Interviewer: The target is a YafQ family toxin from a type II toxin-antitoxin system of Alphaproteobacteria, with this sequence: MRRLNATSRFRKDSARLERRGLSLEKMLRIVREIRLTGSPPVSTRPHILIGDWAGHLECHIAPDWLLIYQVDDNEVLLHRTGTHSDLFG

The starting design is a minibinder of 68 residues: MKSVVRVLLEVLLDFGGSDPEEFLRAYARRLRANGYPDASEEEAFEILRGFEAFADAVREIERQRRAQ

In silico complex, binder last:
């Protein structure tokens, strides 16, 4: 299973989402899958990002709940999480 | 006061090891440091059992404990 790291901004994002009443358990489940296989479930529709986030991946924890991350054979790095407005708004 | 789920996420992000029993001990310690001063390893384990994301870790701990 890959090592897991996160940016300080991701930690703040997670705190914000929990304060809004979102269950971090959904995110933890998806992150576990990325650590095990290198990919989230297909239903989360993972895809590459361009522009300011070139080289990063995005998946959908829920319809308006995004996870921005990077992954290689050894590590998962969590960058940001939040609504589309939180991240791009 | 941080929720038990928030403390769990922080331990997951900070824990560098692979041993589920060590992870459980780290979780109990972090709970005690974050507003749950009476949290035992047994209480931490019961909380962990409630999260699908940790089902494999829980099963491994149970398997090891039954073999003893």
């Amino acid at each position: 299973m890959r090592r897991l790291n996160a940016t300080s901004r991701f930690r703040k994002d997670s705190a914000r989402l929990e304060r809004r009443g979102l269950s971090l358990e959904k995110m933890l489940r998806i992150v576990r899958e990325i650590r095990l296989t290198g990919s989230p479930p297909v239903s989360t529709r993972p895809h590459i990002l361009i522009g300011d986030w070139a080289g990063h991946l995005e998946c959908h924890i829920a319809p308006d709940w995004l996870l921005i991350y990077q992954v290689d054979d050894n590590e998962v790095l969590l960058h940001r999480t939040g609504t589309h407005s939180d991240l791009f708004g | 006061m941080k929720s038990v789920v928030r403390v769990l996420l922080e331990v997951l992000l900070d824990f560098g090891g692979s041993d589920p029993e060590e992870f459980l001990r780290a979780y109990a310690r972090r709970l005690r440091a974050n507003g749950y001063p009476d949290a035992s390893e047994e209480e931490a384990f019961e909380i962990l059992r409630g999260f699908e994301a940790f089902a494999d870790a829980v099963r491994e701990i149970e398997r090891q404990r039954r073999a003893q």

How does it sit on the target?

Designer: Its placement is uncertain, so none of its contacts can be trusted. All the structures and effects discussed here are computed, not measured, with each predicted complex scored at its interface. Each candidate is compared with the template, meaning the best design so far, beginning with the starting sequence.

Interviewer: What happens with Ala57 to Leu, in the binder's fourth helix?

Designer: It ranks about the same, so the template stays. Leucine offers more hydrophobic surface than alanine, but it finds no consistent partner on the target.

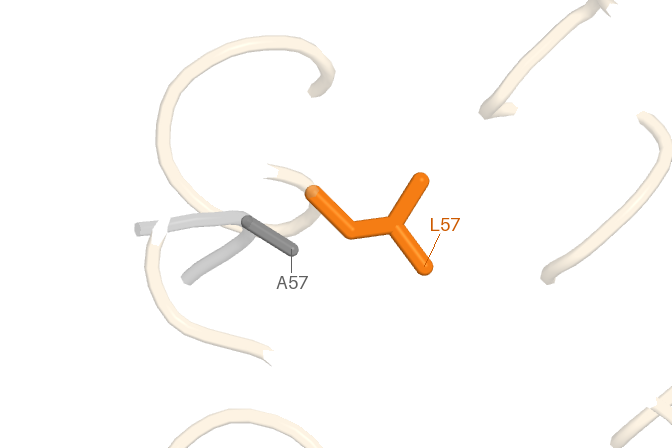
Ala57 to Leu, with no target residue near enough to draw; close-ups show the old side chain in gray, the new one in orange and any target residues in blue. The close-ups each come from a single predicted structure, whose polar contacts are dashed; the text counts only contacts that most of the models share.

Interviewer: And Phe45 to Tyr, in the third helix?

Designer: Predicted binding is essentially unchanged, and Phe45 stays. The mutation adds a hydroxyl to the ring, but the binder's placement is unresolved with or without it.

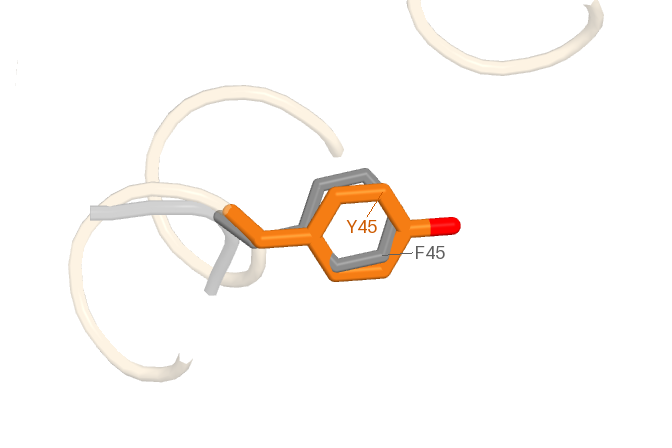
Phe45 to Tyr, with no target residue close enough to show.

Interviewer: What about Leu13 to Trp, in the first helix?

Designer: That candidate ranks worse and is dropped. Tryptophan is much bulkier than leucine and may be harder to accommodate, though neither version docks reliably enough to show that.

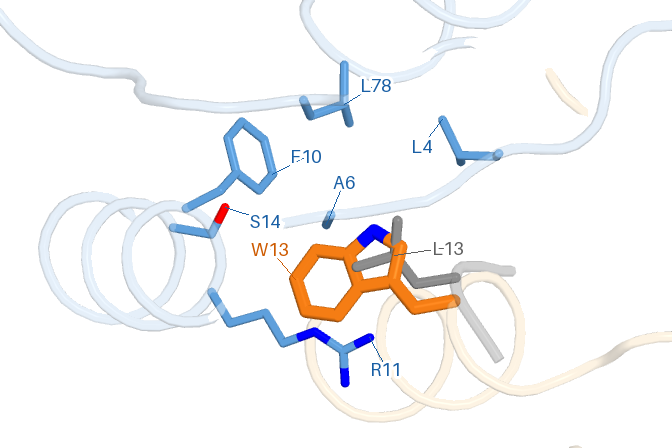
Leu13 to Trp, with target residues Leu4, Ala6, Phe10, Arg11, Ser14 and Leu78.

Interviewer: In the same helix, how does Arg6 to Asp fare?

Designer: It is predicted to diminish binding, so Arg6 remains. A long, positive side chain becomes short and negative. Either charge or reach could matter, but there are no dependable contacts before or after to settle it.

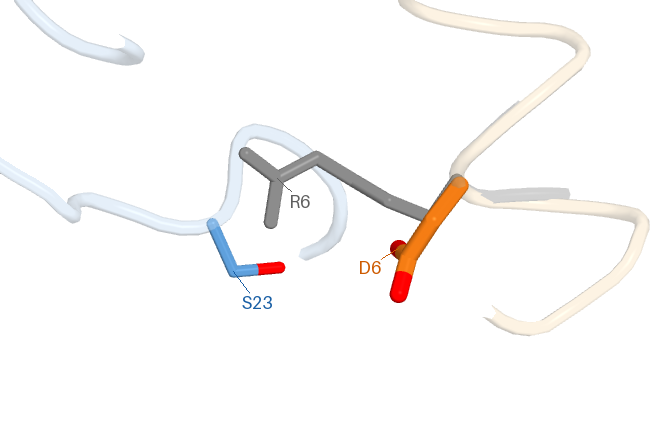
Arg6 to Asp, with target Ser23 and the old binder overlaid on the new pose.

Interviewer: What does Leu13 to Tyr do?

Designer: It gives a poorer predicted binder, again with an uncertain placement, and is not kept. Both aromatic replacements fall behind leucine, which suggests that a large, flat ring is a less suitable shape here.

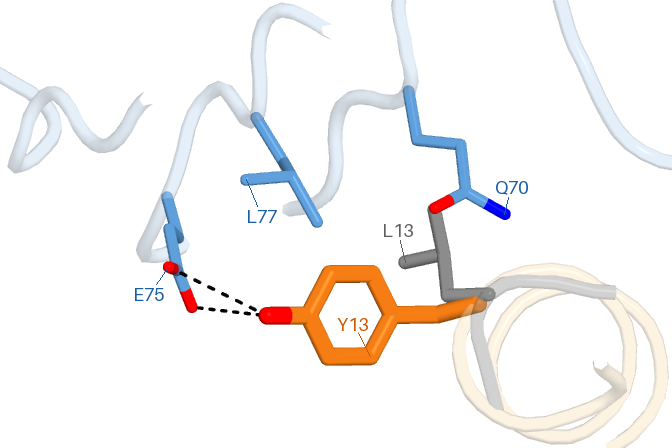
Leu13 to Tyr, with target Gln70, Glu75 and Leu77 and the old binder superimposed on the new pose.

Interviewer: And Leu9 to Phe, a helical turn away?

Designer: It is about level with the template, which keeps Leu9. Both side chains are hydrophobic, and trading a branched one for a ring leaves the docking in doubt.

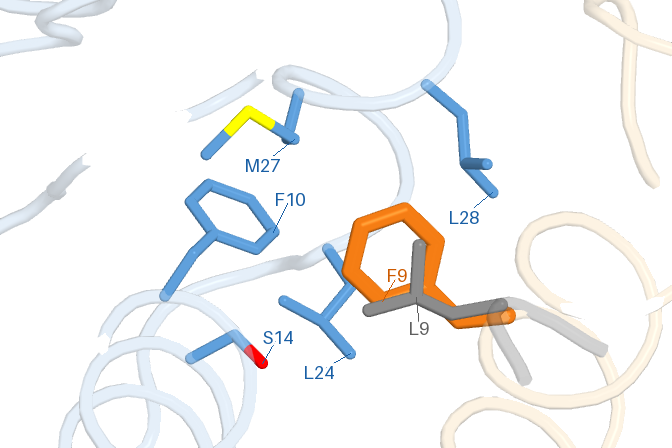
Leu9 to Phe, with target Phe10, Ser14, Leu24, Met27 and Leu28.

Interviewer: How about Ala53 to Lys, in the loop before the binder's fourth helix?

Designer: It is inferior by the score, so alanine stays. A long, charged side chain may fit less easily than a methyl group, but that is an inference, since neither complex is well defined.

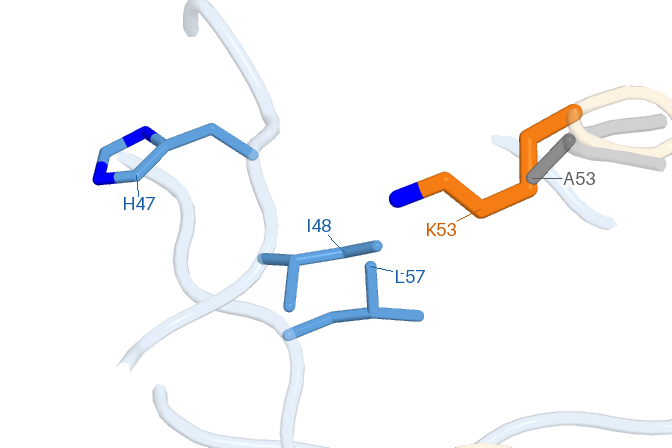
Ala53 to Lys, with target His47, Ile48 and Leu57 and the old binder overlaid on the new pose.

Interviewer: Back in the first helix, what comes of Asp14 to Gln?

Designer: That candidate is expected to be a weaker binder and is set aside. Glutamine is polar but longer and uncharged, so the negative charge may be useful. No trustworthy contacts in either version confirm it.

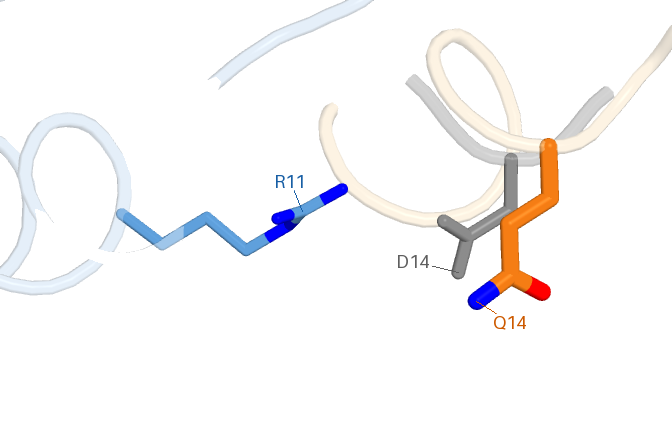
Asp14 to Gln, with target Arg11.

Interviewer: What about Leu13 to Ala?

Designer: It ranks worse, and the binder still has no clear position. Leu13 stays. Since shrinking it and making it aromatic both cost something, this position seems to prefer a medium-sized aliphatic side chain.

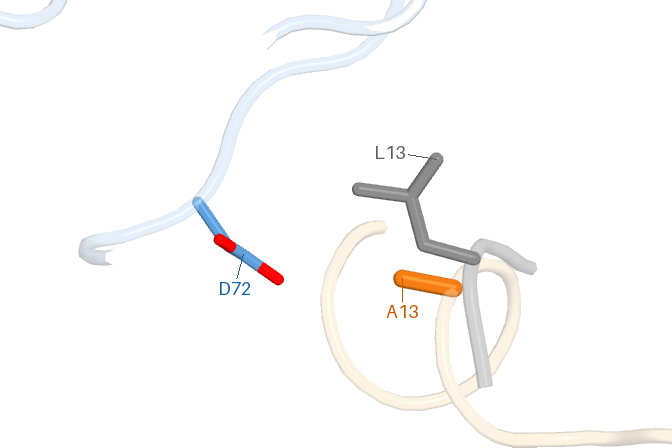
Leu13 to Ala, with target Asp72 and the old binder superimposed on the new pose.

Interviewer: How does Phe51 to Trp fare, in the loop after the third helix?

Designer: It is a poorer predicted binder and is not carried forward. Extra aromatic bulk may be unwelcome in this loop, although both placements are too uncertain to identify a cause.

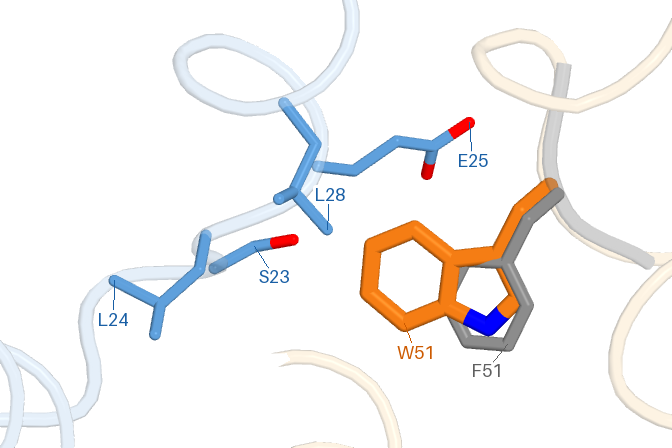
Phe51 to Trp, with target Ser23, Leu24, Glu25 and Leu28.

Interviewer: And Leu12 to Tyr, in the first helix?

Designer: It ranks about the same. Where the template has no reliable contacts, the new tyrosine rests against the target's Leu4 and Leu28. A ring can suit such hydrophobic neighbours, but this contact brings no clear advantage, and Leu12 stays.

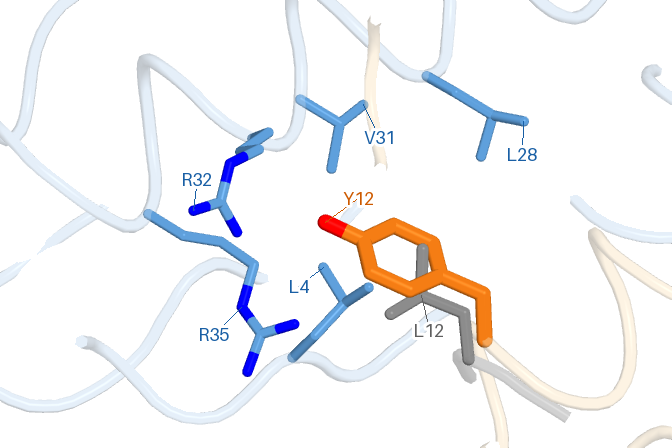
Leu12 to Tyr, with target Leu4, Leu28, Val31, Arg32 and Arg35.

Interviewer: What happens with Glu52 to Ala, in the loop after the third helix?

Designer: Predicted binding hardly changes, so the template is still the starting design. Removing the acidic group leaves the placement unresolved, which tells us little about its role.

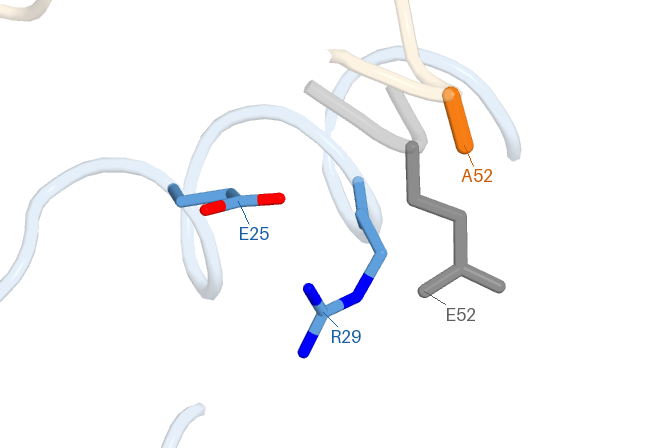
Glu52 to Ala, with target Glu25 and Arg29.

Interviewer: Next door, what does Phe51 to Ser do?

Designer: It is predicted to boost binding greatly, and this candidate becomes the template. With phenylalanine the binder has no settled position, whereas Ser51 makes a hydrogen bond to Glu25, on a target helix. A small hydroxyl-bearing side chain suits a carboxylate, to which phenylalanine offers no conventional hydrogen bond. Given that tryptophan ranks worse, I infer that small size and polarity both help, though their shares cannot be separated.

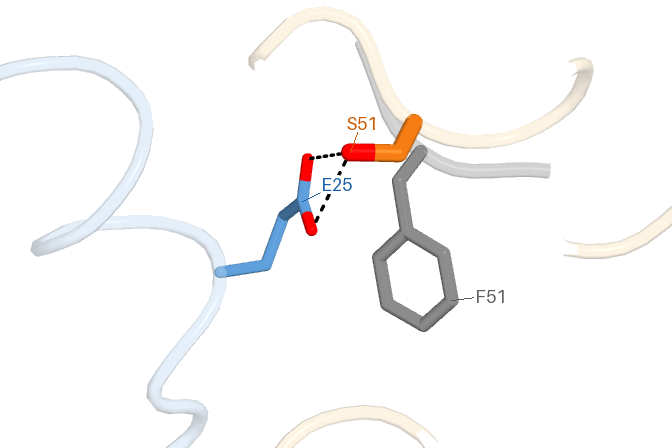
Phe51 to Ser, with target Glu25.

Interviewer: With Ser51 in place, what about Leu8 to Ala, in the first helix?

Designer: It ranks far better and joins Ser51 in the template. Neither leucine nor alanine here keeps a consistent contact with the target. The gains appear elsewhere: binder Leu13 now meets target Asn5, binder Phe54 lies against target Leu28, and binder Asp56 touches target Met1. Perhaps the smaller side chain lets the binder's helices settle differently, bringing those residues closer to the target. The effect appears to be indirect.

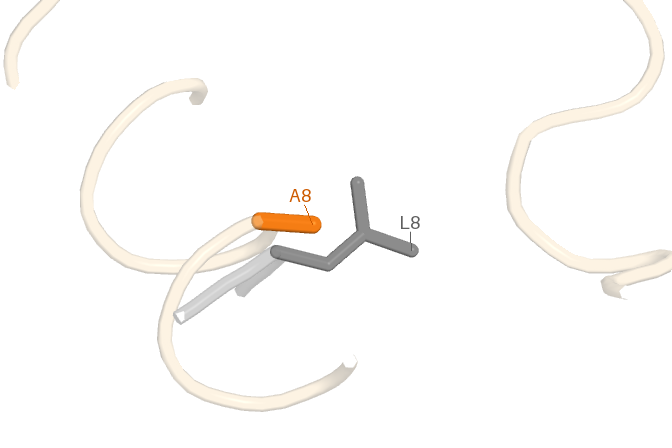
Leu8 to Ala, with no target residue near enough to draw.

Interviewer: How does Asp19 to Pro fare, in the loop between the first two helices?

Designer: It is expected to be a stronger binder, so the template now carries Ala8, Pro19 and Ser51. Contacts do not explain this, because neither residue engages the target steadily. Proline restricts the backbone and might hold the loop in a helpful shape, though losing the negative charge could also matter.

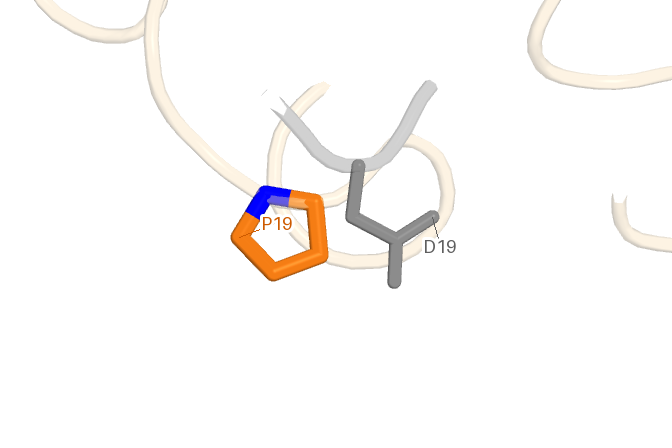
Asp19 to Pro, with no target residue close enough to show.

Interviewer: And Phe23 to Gln, in the second helix?

Designer: It ranks far worse, and the template keeps Phe23. The phenylalanine has no lasting contact with the target, yet with glutamine the whole binder's placement becomes uncertain. The ring plausibly supports the binder's own hydrophobic core, where a polar amide would be a poor substitute.

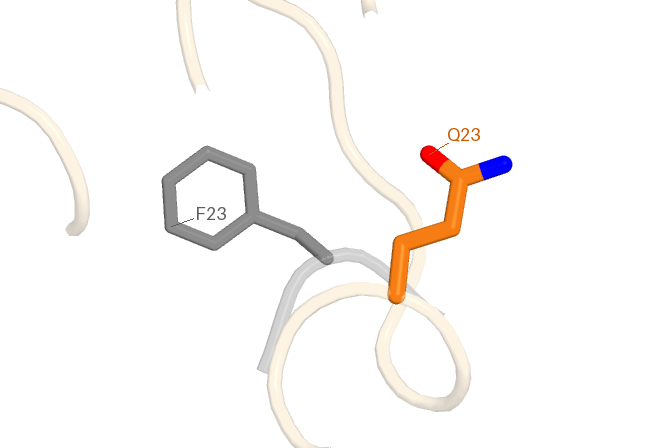
Phe23 to Gln, with no target residue within drawing range.

Interviewer: Which design comes out best overall, and how does it sit?

Designer: The one combining Phe51 to Ser, Leu8 to Ala and Asp19 to Pro: MKSVVRVALEVLLDFGGSPPEEFLRAYARRLRANGYPDASEEEAFEILRGSEAFADAVREIERQRRAQ

It is a far better predicted binder than the start, and its interface is modelled with confidence. Its first helix, the loop from Ser51 to Phe54 and the start of its fourth helix lie against the target's helical surface and the strand running from Leu4 to Ala6.

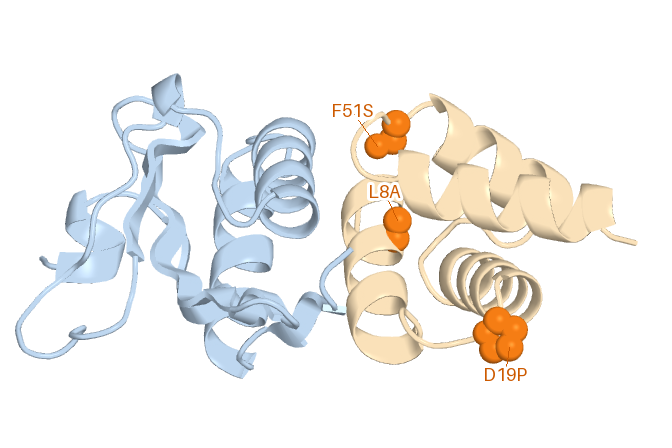
The whole final complex, with the target in pale blue, the binder in pale orange and the changed side chains Ala8, Pro19 and Ser51 as orange spheres.

Interviewer: What does this target want from a binder, then?

Designer: The predictions favor hydrophobic packing bordered by matching polar groups. On the binder's first helix, Val5 covers target Leu24, and Leu9 covers target Leu28. Binder Leu13 nestles against the target's Leu4, Asn5, Ala6 and Arg11, and leucine ranks above tryptophan, tyrosine and alanine there. Charges flank this strip. Binder Arg6 forms a salt bridge with target Glu18 while lying along target Ala15 and Leu24, and binder Ser3 hydrogen bonds to that same glutamate. Binder Asp14 forms a salt bridge with target Arg11. These pairings may explain the losses at positions 6 and 14, although those candidates come from a template with uncertain docking.

In the binder's loop, the predictions favor a small hydrogen bond donor at position 51, facing target Glu25. Binder Glu52 adds a backbone hydrogen bond with Glu25 and rests on target Arg29. The small Ala53 fits against target Leu28 and Arg29, and the binder's Phe54 also covers that leucine. Binder Asp56 touches target Met1 and forms a salt bridge with target Arg32, so an acid appears to suit that spot. Binder Arg59 puts a positive charge near the same arginine, a possible liability that no candidate tests.

Interviewer: And what should a design avoid?

Designer: The predictions disfavor swapping Arg6 for an acid, replacing Asp14 with glutamine, shrinking Leu13 or making it aromatic, and placing a large ring at 51 or lysine at 53. Away from the contact surface, they favor alanine over leucine at 8, proline over aspartate at 19 and phenylalanine over glutamine at 23, probably because those residues shape the face that the binder presents to the target.